Substitutions in a minibinder against a Grimontia SMI1/KNR4 family protein

The starting design is a helical minibinder of 66 residues that lays its third and fourth helices against a largely helical face of the target, an SMI1/KNR4 family protein from Grimontia. All structures and binding outcomes described here are computed predictions, not measurements.

Target sequence: MESGSKQKEEAFLIVKELVDTFLGTSGDGYALNVPADMRIGNVDDDGWCEWKSTDSSVTSEDIQAIEDGLGFKLPLLLSEYLTYKCLLMTDFSVRLPQTPCDNPLFEFMEYVTLYNEKFKSLDLFPFAYDENDAGPICLDIRGFHTNESAVVVYDYTYAGDPEYRGDLAWPDLKELFLHMISELKQYQ

Starting design: SSIPLSEEQKEFIERVLEMVEEGKSDDEIIELVEDQRNRSVRLAVIFALLEENNDDLAREIVYVFR

Modelled complex:
């Protein structure tokens, strides 16, 4: 109980650092399809608009519904990411799902459908995309403890090999998040 | 631990699944789900459809999801 609360607090603090650092370096950027409540100023003639983050409307009930449907718990870092802020242009070392305020689970749920269609049989849960377009970034969920799951790149050029299970990229999701924070701070 | 769905929420999900079994059009089903304002209930519908291997309808609901 209290140790679980400390793990949740640690995950939140890591997500907060990632997101706040990102907003500090890219927080007045431009995007297409900016939801009205995230707009700063007007949409230009080409559809671009400056955007701001808002608090996420994703609730613990939404996360529970997802976990019930999946049959496993999401890593705390991922559930804290979805519940913290609404964000656009989330291109880090991997492309995390965007969370626009009018449909904050859209891109995440596209990964859920991809999981169900293809990656469930591989015990891989896709949640992001490779920055070089090799394929999805997945949790290796061969086990029940997703906070400790390895993070792999599933490179589609090797998908024809029936023994291929992705290439190990990070030993766990925490190492990926710390890497993304480090890269953002390097470019400040 | 999950928060239990109300009987009304469970009935909504059952109604969506009944419409699928009755052969109602995707448009009719999507209209019903779009009126559901509780995101957790809409998520439960999506997962119920995925469990039934109705992936195309589930994806359509994701696209209109708010």
């Amino acid at each position: 109980m209290e140790s679980g609360s400390k793990q949740k607090e640690e995950a939140f603090l890591i997500v907060k650092e990632l997101v706040d650092t990102f907003l500090g370096t890219s927080g007045d950027g431009y995007a297409l399809n900016v939801p009205a409540d995230m707009r700063i100023g007007n949409v230009d003639d080409d559809g671009w608009c400056e955007w701001k983050s808002t608090d996420s409307s994703v609730t613990s009930e939404d996360i529970q519904a997802i976990e019930d449907g999946l049959g496993f718990k999401l890593p705390l870092l991922l559930s804290e990411y979805l519940t913290y802020k609404c964000l656009l242009m989330t291109d880090f070392s991997v492309r995390l799902p965007q969370t626009p305020c009018d449909n904050p689970l859209f891109e995440f749920m596209e990964y859920v459908t991809l999981y169900n269609e293809k990656f469930k049989s591989l015990d891989l849960f896709p949640f992001a995309y490779d920055e070089n377009d090799a394929g999805p970034i997945c949790l290796d969920i061969r086990g029940f403890h997703t906070n400790e799951s390895a993070v792999v790149v599933y490179d589609y050029t090797y998908a024809g090999d029936p023994e291929y299970r992705g290439d190990l990229a990070w030993p766990d999701l925490k190492e990926l998040f710390l890497h993304m924070i480090s890269e953002l701070k390097q470019y400040q | 631990s999950s928060i239990p769905l109300s009987e009304e929420q469970k009935e909504f999900i059952e109604r969506v699944l009944e419409m699928v079994e009755e052969g109602k059009s995707d448009d009719e089903i999507i209209e019903l789900v779009e009126d559901q304002r509780n995101r957790s209930v809409r998520l439960a519908v999506i997962f119920a459809l995925l469990e039934e291997n109705n992936d195309d309808l589930a994806r359509e609901i994701v696209y209109v999801f708010r």

On binder helix 3, R39 and S40 make polar contacts around target S57, E61 and D62, while L43 and F47 cover a nonpolar patch that includes target I66 and M109. Helix 4 runs past target F106, T113 and E117, and the binder's tail reaches target N103. Every substitution is in the binder, and each mutant is compared with the parent sequence, meaning the best design up to that point.

The first mutant is R39A+L50Y+D55H. In the parent sequence, R39 hydrogen-bonds to target S57 and forms a salt bridge with target D62, while L50 and D55 meet target N116. The combination is expected to lower affinity sharply. The mutant cannot be placed reliably on the target, so its contacts are unknown. Losing the arginine's polar bonds is one plausible cause.

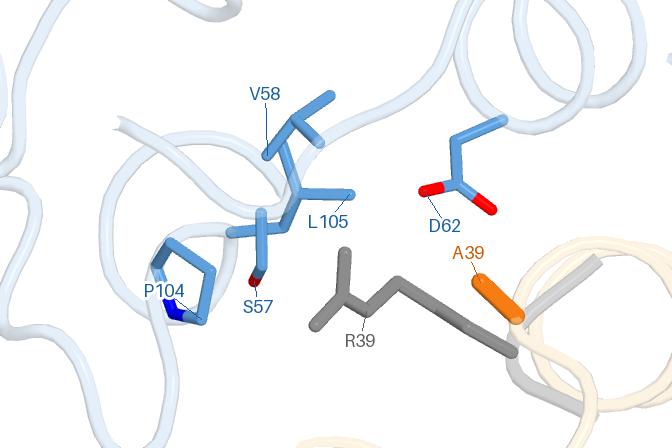
R39A laid onto the parent's pose near target S57 and D62, with the old side chain gray, the new one orange and target residues blue. These views use one predicted model apiece and draw its polar contacts as dashes; the text follows the consensus of the predictions, so the two can differ.

In I3E+S40P+L43I, the original I3 grazes target E61, S40 hydrogen-bonds to target E61 and D62, and L43 contacts target D62, A65, I66, L105 and M109. The predicted effect on binding is positive, and this mutant becomes the parent sequence. P40 rests against target E61 and D62, I43 keeps only target D62, A65 and I66, and E3 has no stable partner. Proline may stiffen this part of helix 3, but no substitution can be credited alone.

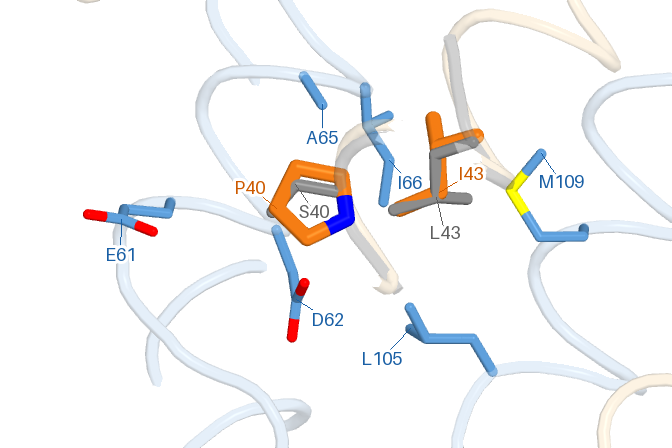
L43I and S40P beside target E61, D62, A65 and I66.

S1H+R39F+R66G replaces S1, which skims target Q64, and two arginines, R39 paired with target D62 and R66 with target D102. The prediction is that binding is far down. H1 makes no lasting contact, and F39 and G66 only brush the target. The loss of both salt bridges to this acidic surface is the likely reason.

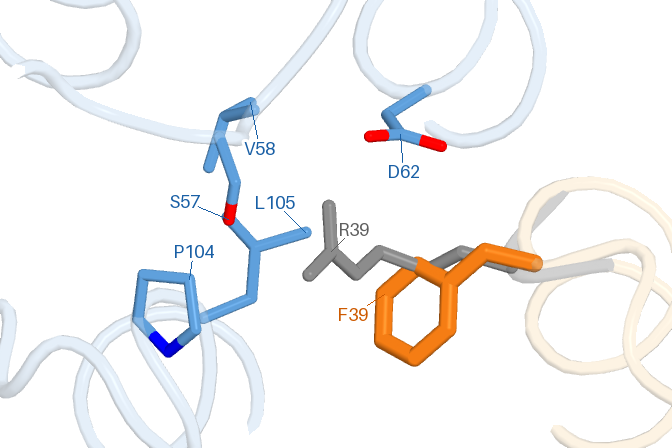
R39F near target S57, D62 and P104.

Q9K+F65V alters Q9, outside the interface, and F65, whose backbone hydrogen-bonds to target N103. The pair is expected to raise affinity, and both substitutions pass into the parent sequence. K9 stays clear of the target, while V65 settles against target L105. The backbones of binder Y63 and R66 now bond to target N103, and F47 regains target M109. The smaller valine may let the tail seat better, although a contribution from K9 cannot be excluded.

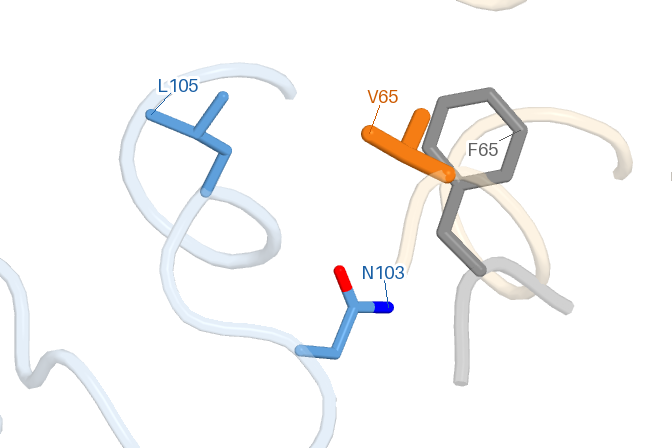
F65V with target N103 and L105.

In K9S+P40E+Y63L, the outgoing K9 has no partner, P40 lies against target E61 and D62, and Y63 contacts target F106 and bonds through its backbone to target N103. The modelled effect on binding is negative. S9 remains free, E40 retains only target E61, and L63 makes just glancing contacts. A glutamate beside two target carboxylates is probably unfavorable, and the loosening at binder position 63 may add to the cost.

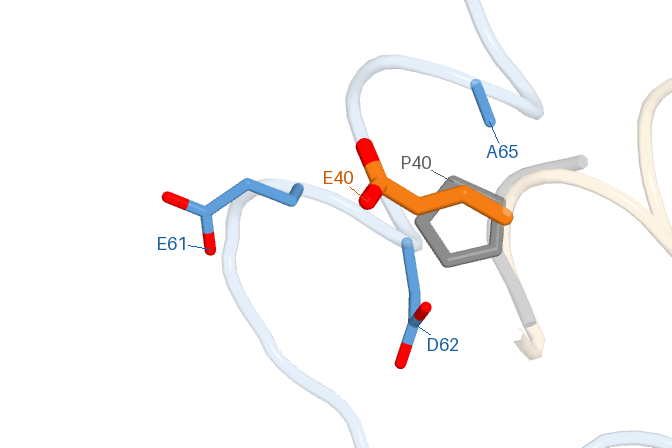
P40E beside target E61, D62 and A65.

I61V+R66K changes I61, which does not engage the target, and R66, whose backbone bonds to target N103. Predicted binding is flat, and the parent sequence stands. V61 is likewise unengaged and K66 keeps the bond, as is reasonable for an interaction made by the main chain.

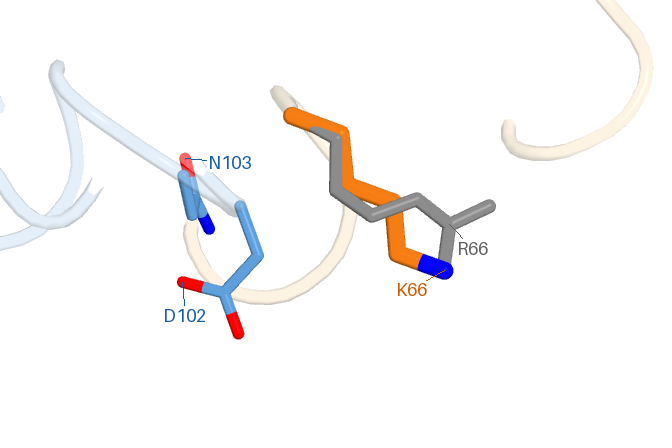
R66K near target D102 and N103.

I43F+V62F+R66Q replaces I43, against target D62, A65 and I66, and V62, against target F106 and M109, along with R66, bonded to target N103. These substitutions are expected to lower affinity greatly. Both phenylalanines reach additional target residues, but the backbone bonds from binder positions 62 and 66 to target N103 disappear. Binder I46 also loses target M109, and L50 loses target T113 and N116. The large rings probably prop the helices away from the surface.

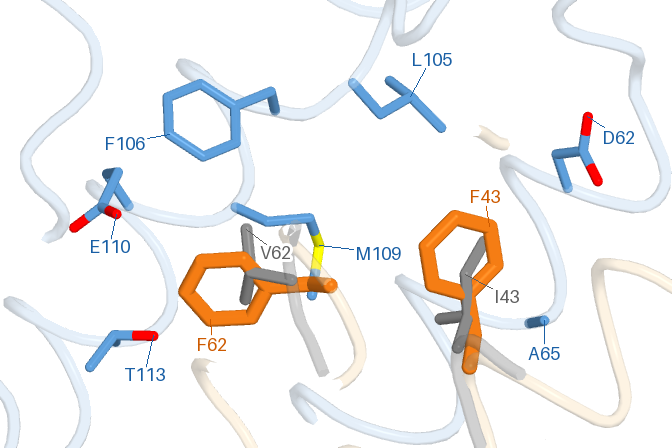
I43F and V62F among target D62, A65, L105, F106 and M109.

In S6N+D55E+R66K, S6 starts without a partner, D55 sits at the margin of target N116 and E117, and R66 holds target N103. The computed effect on binding is neutral, and nothing is carried forward. E55 grazes target N116 and K66 preserves the backbone bond. Binder L50 loses target N116 and R59 loses its salt bridge to target E117, which suggests that these particular contacts are dispensable.

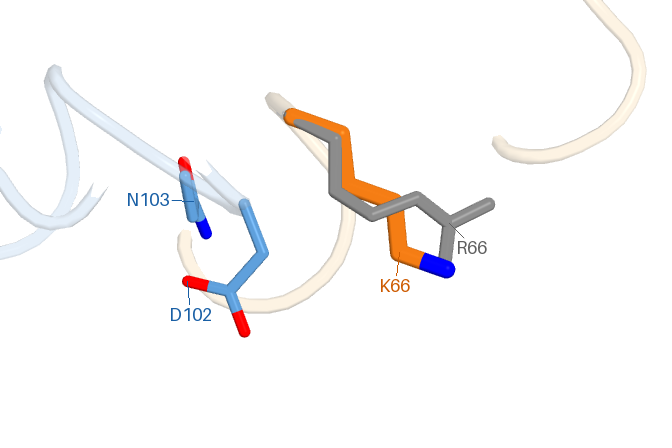
R66K alongside target D102 and N103.

P4E+Y63E changes P4, which is off the interface, and Y63, which meets target N103 and F106. Binding is predicted to be about level, so the parent sequence is retained. E4 finds no partner, while E63 maintains both the backbone bond to target N103 and the contact with target F106. An aromatic ring appears unnecessary here.

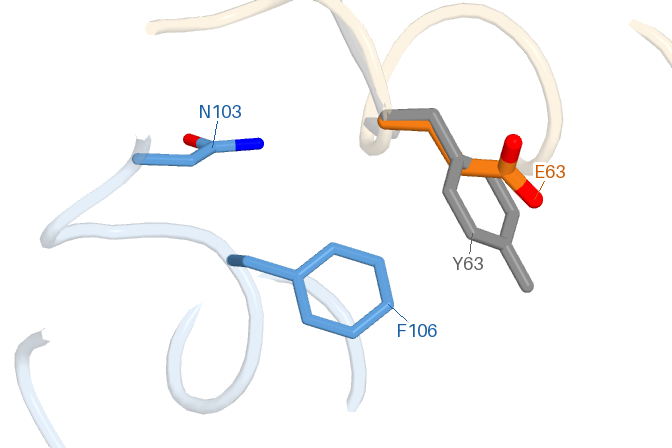
Y63E with target N103 and F106.

R59Q+R66K replaces R59, which lies against target T113 and pairs with target E117, and R66, bonded to target N103. The substitutions are expected to leave affinity intact and are not adopted. Q59 still touches target T113, and K66 keeps the backbone bond. The salt bridge again seems to contribute little, even though binder D55 now sits near the like charge of target E117.

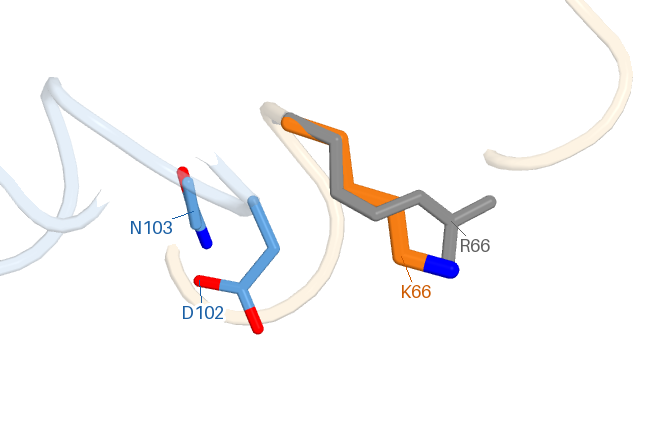
R66K next to target D102 and N103.

R39Q+R66K combines the same tail substitution with a change at R39, the partner of target S57 and D62. The predicted effect on binding is negative. Q39 remains against target D62 but makes neither the salt bridge nor the bonds to target S57. Binder positions 63 and 66 also lose their bonds to target N103, and V65 leaves target L105. Since R66K is tolerated in other mutants, the neutral, shorter glutamine is the likelier cause.

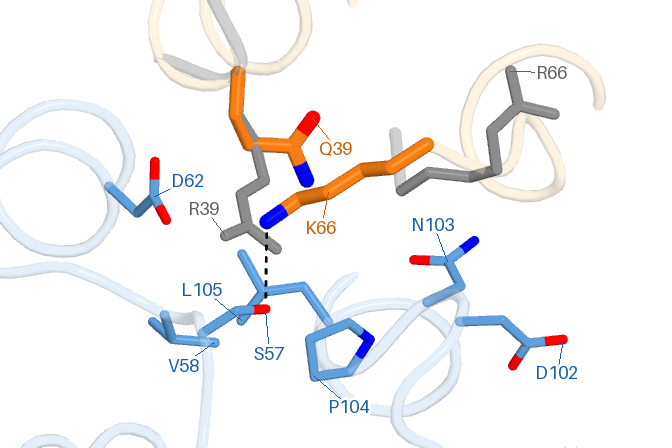
R39Q and R66K with target S57, D62, D102 and N103.

In I43N+V62L, the original isoleucine contacts target D62, A65 and I66, and the valine contacts target N103, F106 and M109. Modelled binding is steeply down. N43 touches only target M109, while L62 adds target E110 but gives up the backbone bond to target N103. Binder R39 also loses a hydrogen bond to target S57. A polar amide probably suits the nonpolar patch poorly, and leucine may be too large for its site.

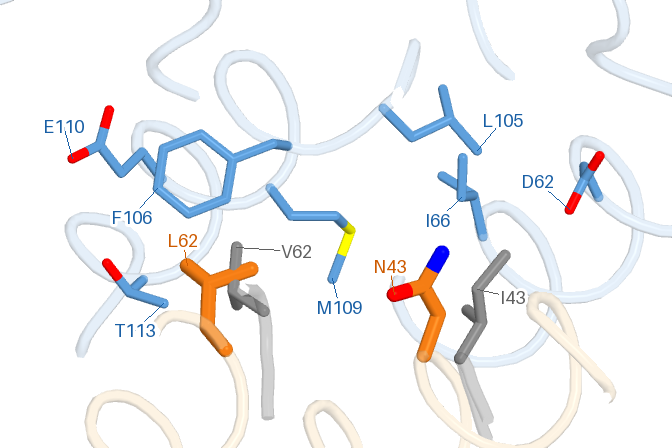
V62L and I43N among target D62, I66, F106, M109 and E110.

R39F+I43M+I46L alters helix 3 where R39 bonds to target S57 and D62, I43 covers target D62, A65 and I66, and I46 meets target M109. The set is expected to lower affinity severely. F39 lies against target D62, A65 and L105 without polar bonds, M43 trades target D62 for target M109, and L46 keeps its partner. Binder P40 shifts from target E61 and D62 to target A65, suggesting that the helix slips without its arginine anchor.

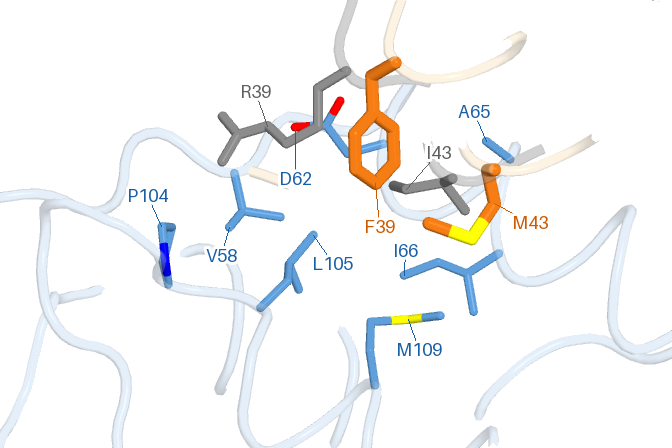
R39F and I43M near target D62, A65, I66, L105 and M109.

P40N+F47I replaces P40, beside target E61 and D62, and F47, which spans target I66, G69, L70, M109 and V112. The computed effect on binding is strongly negative. N40 moves to target A65, I47 no longer reaches target V112, and binder R39 loses part of its hold on target S57 and D62. Less filling of the nonpolar patch, loss of the rigid proline, or both may displace helix 3.

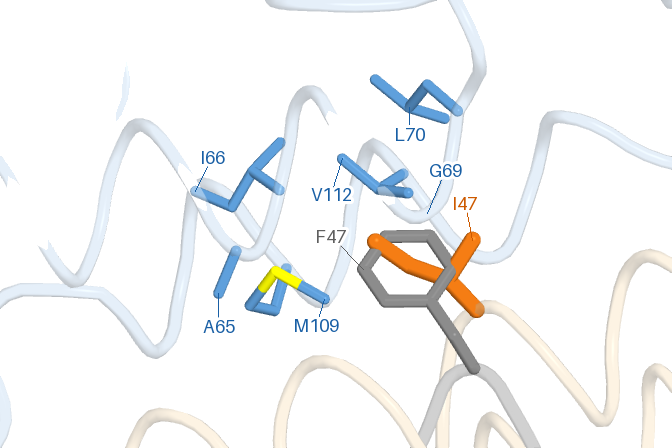
F47I against target I66, G69, L70, M109 and V112.

F47H+V62N changes two residues that share target M109, with F47 also covering the patch around target L70 and V62 touching target F106. The prediction puts binding far down. No dependable bound arrangement emerges, so contacts cannot explain the result. On chemical grounds, burying polar groups against this hydrophobic surface is likely to be costly.

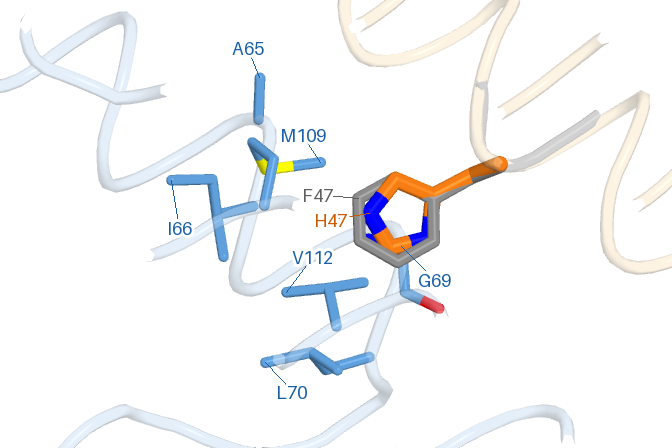
F47H laid onto the parent's pose near target I66, L70, M109 and V112.

In K9Y+L50Y, K9 begins clear of the target and L50 rests against target T113 and N116. The pair is expected to lower affinity by a wide margin. Y9 remains unengaged, Y50 keeps only target T113, and binder R59 loses its salt bridge. Similar losses are tolerated in S6N+D55E+R66K, so the contacts alone do not explain the drop. Tyrosine may be too bulky at binder position 50.

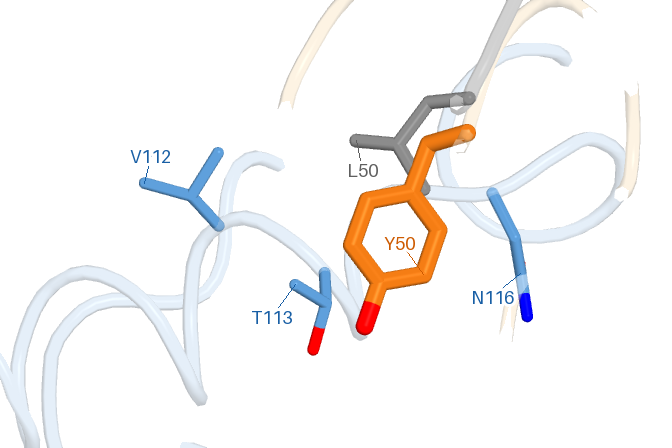
L50Y beside target V112, T113 and N116.

S2Q+I46V+R59Q changes S2, now without a stable partner, I46, against target M109, and R59, against target T113 and E117. The modelled effect on binding is neutral, leaving the parent sequence in place. Q2 is free, V46 still reaches target M109, and Q59 hydrogen-bonds to target T113. Both interface positions appear to accept a somewhat shorter side chain.

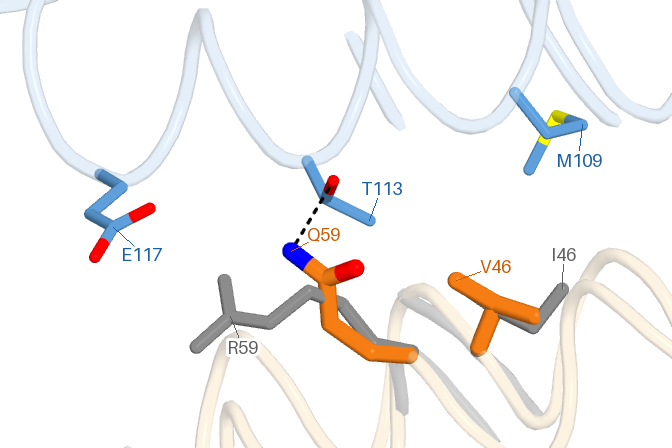
R59Q and I46V with target M109, T113 and E117.

L32V+I43L+E60K alters L32 and E60, neither in regular contact with the target, and restores leucine in place of I43, which touches target D62, A65 and I66. Predicted binding is flat, and the mutant is not kept. L43 adds target L105 and M109, Y63 gains a hydrogen bond to target E110, and V65 loses target L105. Leucine and isoleucine seem interchangeable here, hinting that the earlier gain owes more to S40P or I3E.

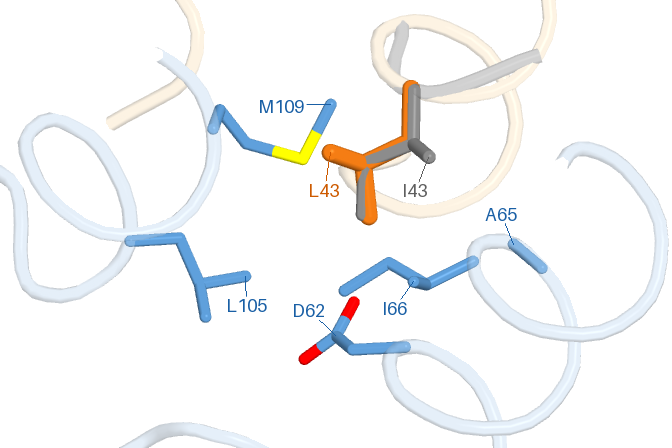
I43L among target D62, A65, I66, L105 and M109.

The best design overall carries I3E+Q9K+S40P+L43I+F65V. It is predicted to bind far better than the starting design, and its interface is modelled with confidence.

Final design: SSEPLSEEKKEFIERVLEMVEEGKSDDEIIELVEDQRNRPVRIAVIFALLEENNDDLAREIVYVVR

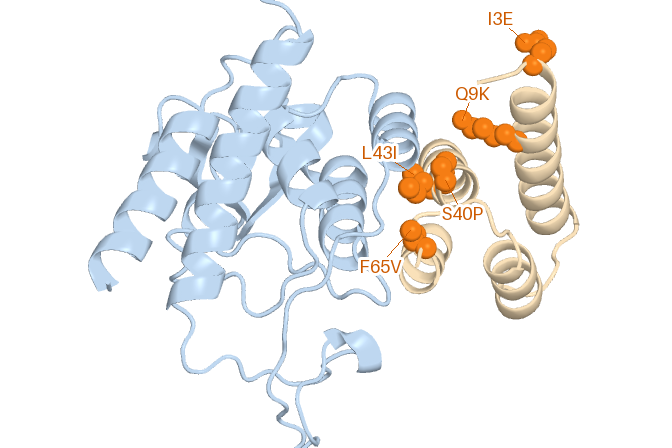
The final complex, with the target pale blue, the binder pale orange and side chains that differ from the start as orange spheres.

The predictions favor a binder with a closely fitted hydrophobic center and polar anchors beside it. One anchor is binder R39, which bonds to target S57 and D62; every mutant that replaces it is predicted to bind less well. The other is the backbone of binder positions 62, 63 and 66, which engages target N103. In the center, the favored side chains are isoleucine or leucine at 43 over target A65 and I66, phenylalanine at 47 reaching from target I66 to V112, and a compact valine at 62 against target F106 and M109. Binder I46, for which valine can stand in, and L50 extend this surface.

Binder P40 and V65 each accompany a predicted gain and are worth keeping, though neither is tested alone. There is more freedom at the rim, where binder Q59, E63 and K66 are tolerated. With the caution that every mutant combines substitutions, the predictions argue against polar side chains at binder positions 43, 47 and 62, aromatic bulk at 43, 50 and 62, a smaller residue at 47, and an acid at 40 facing target E61 and D62.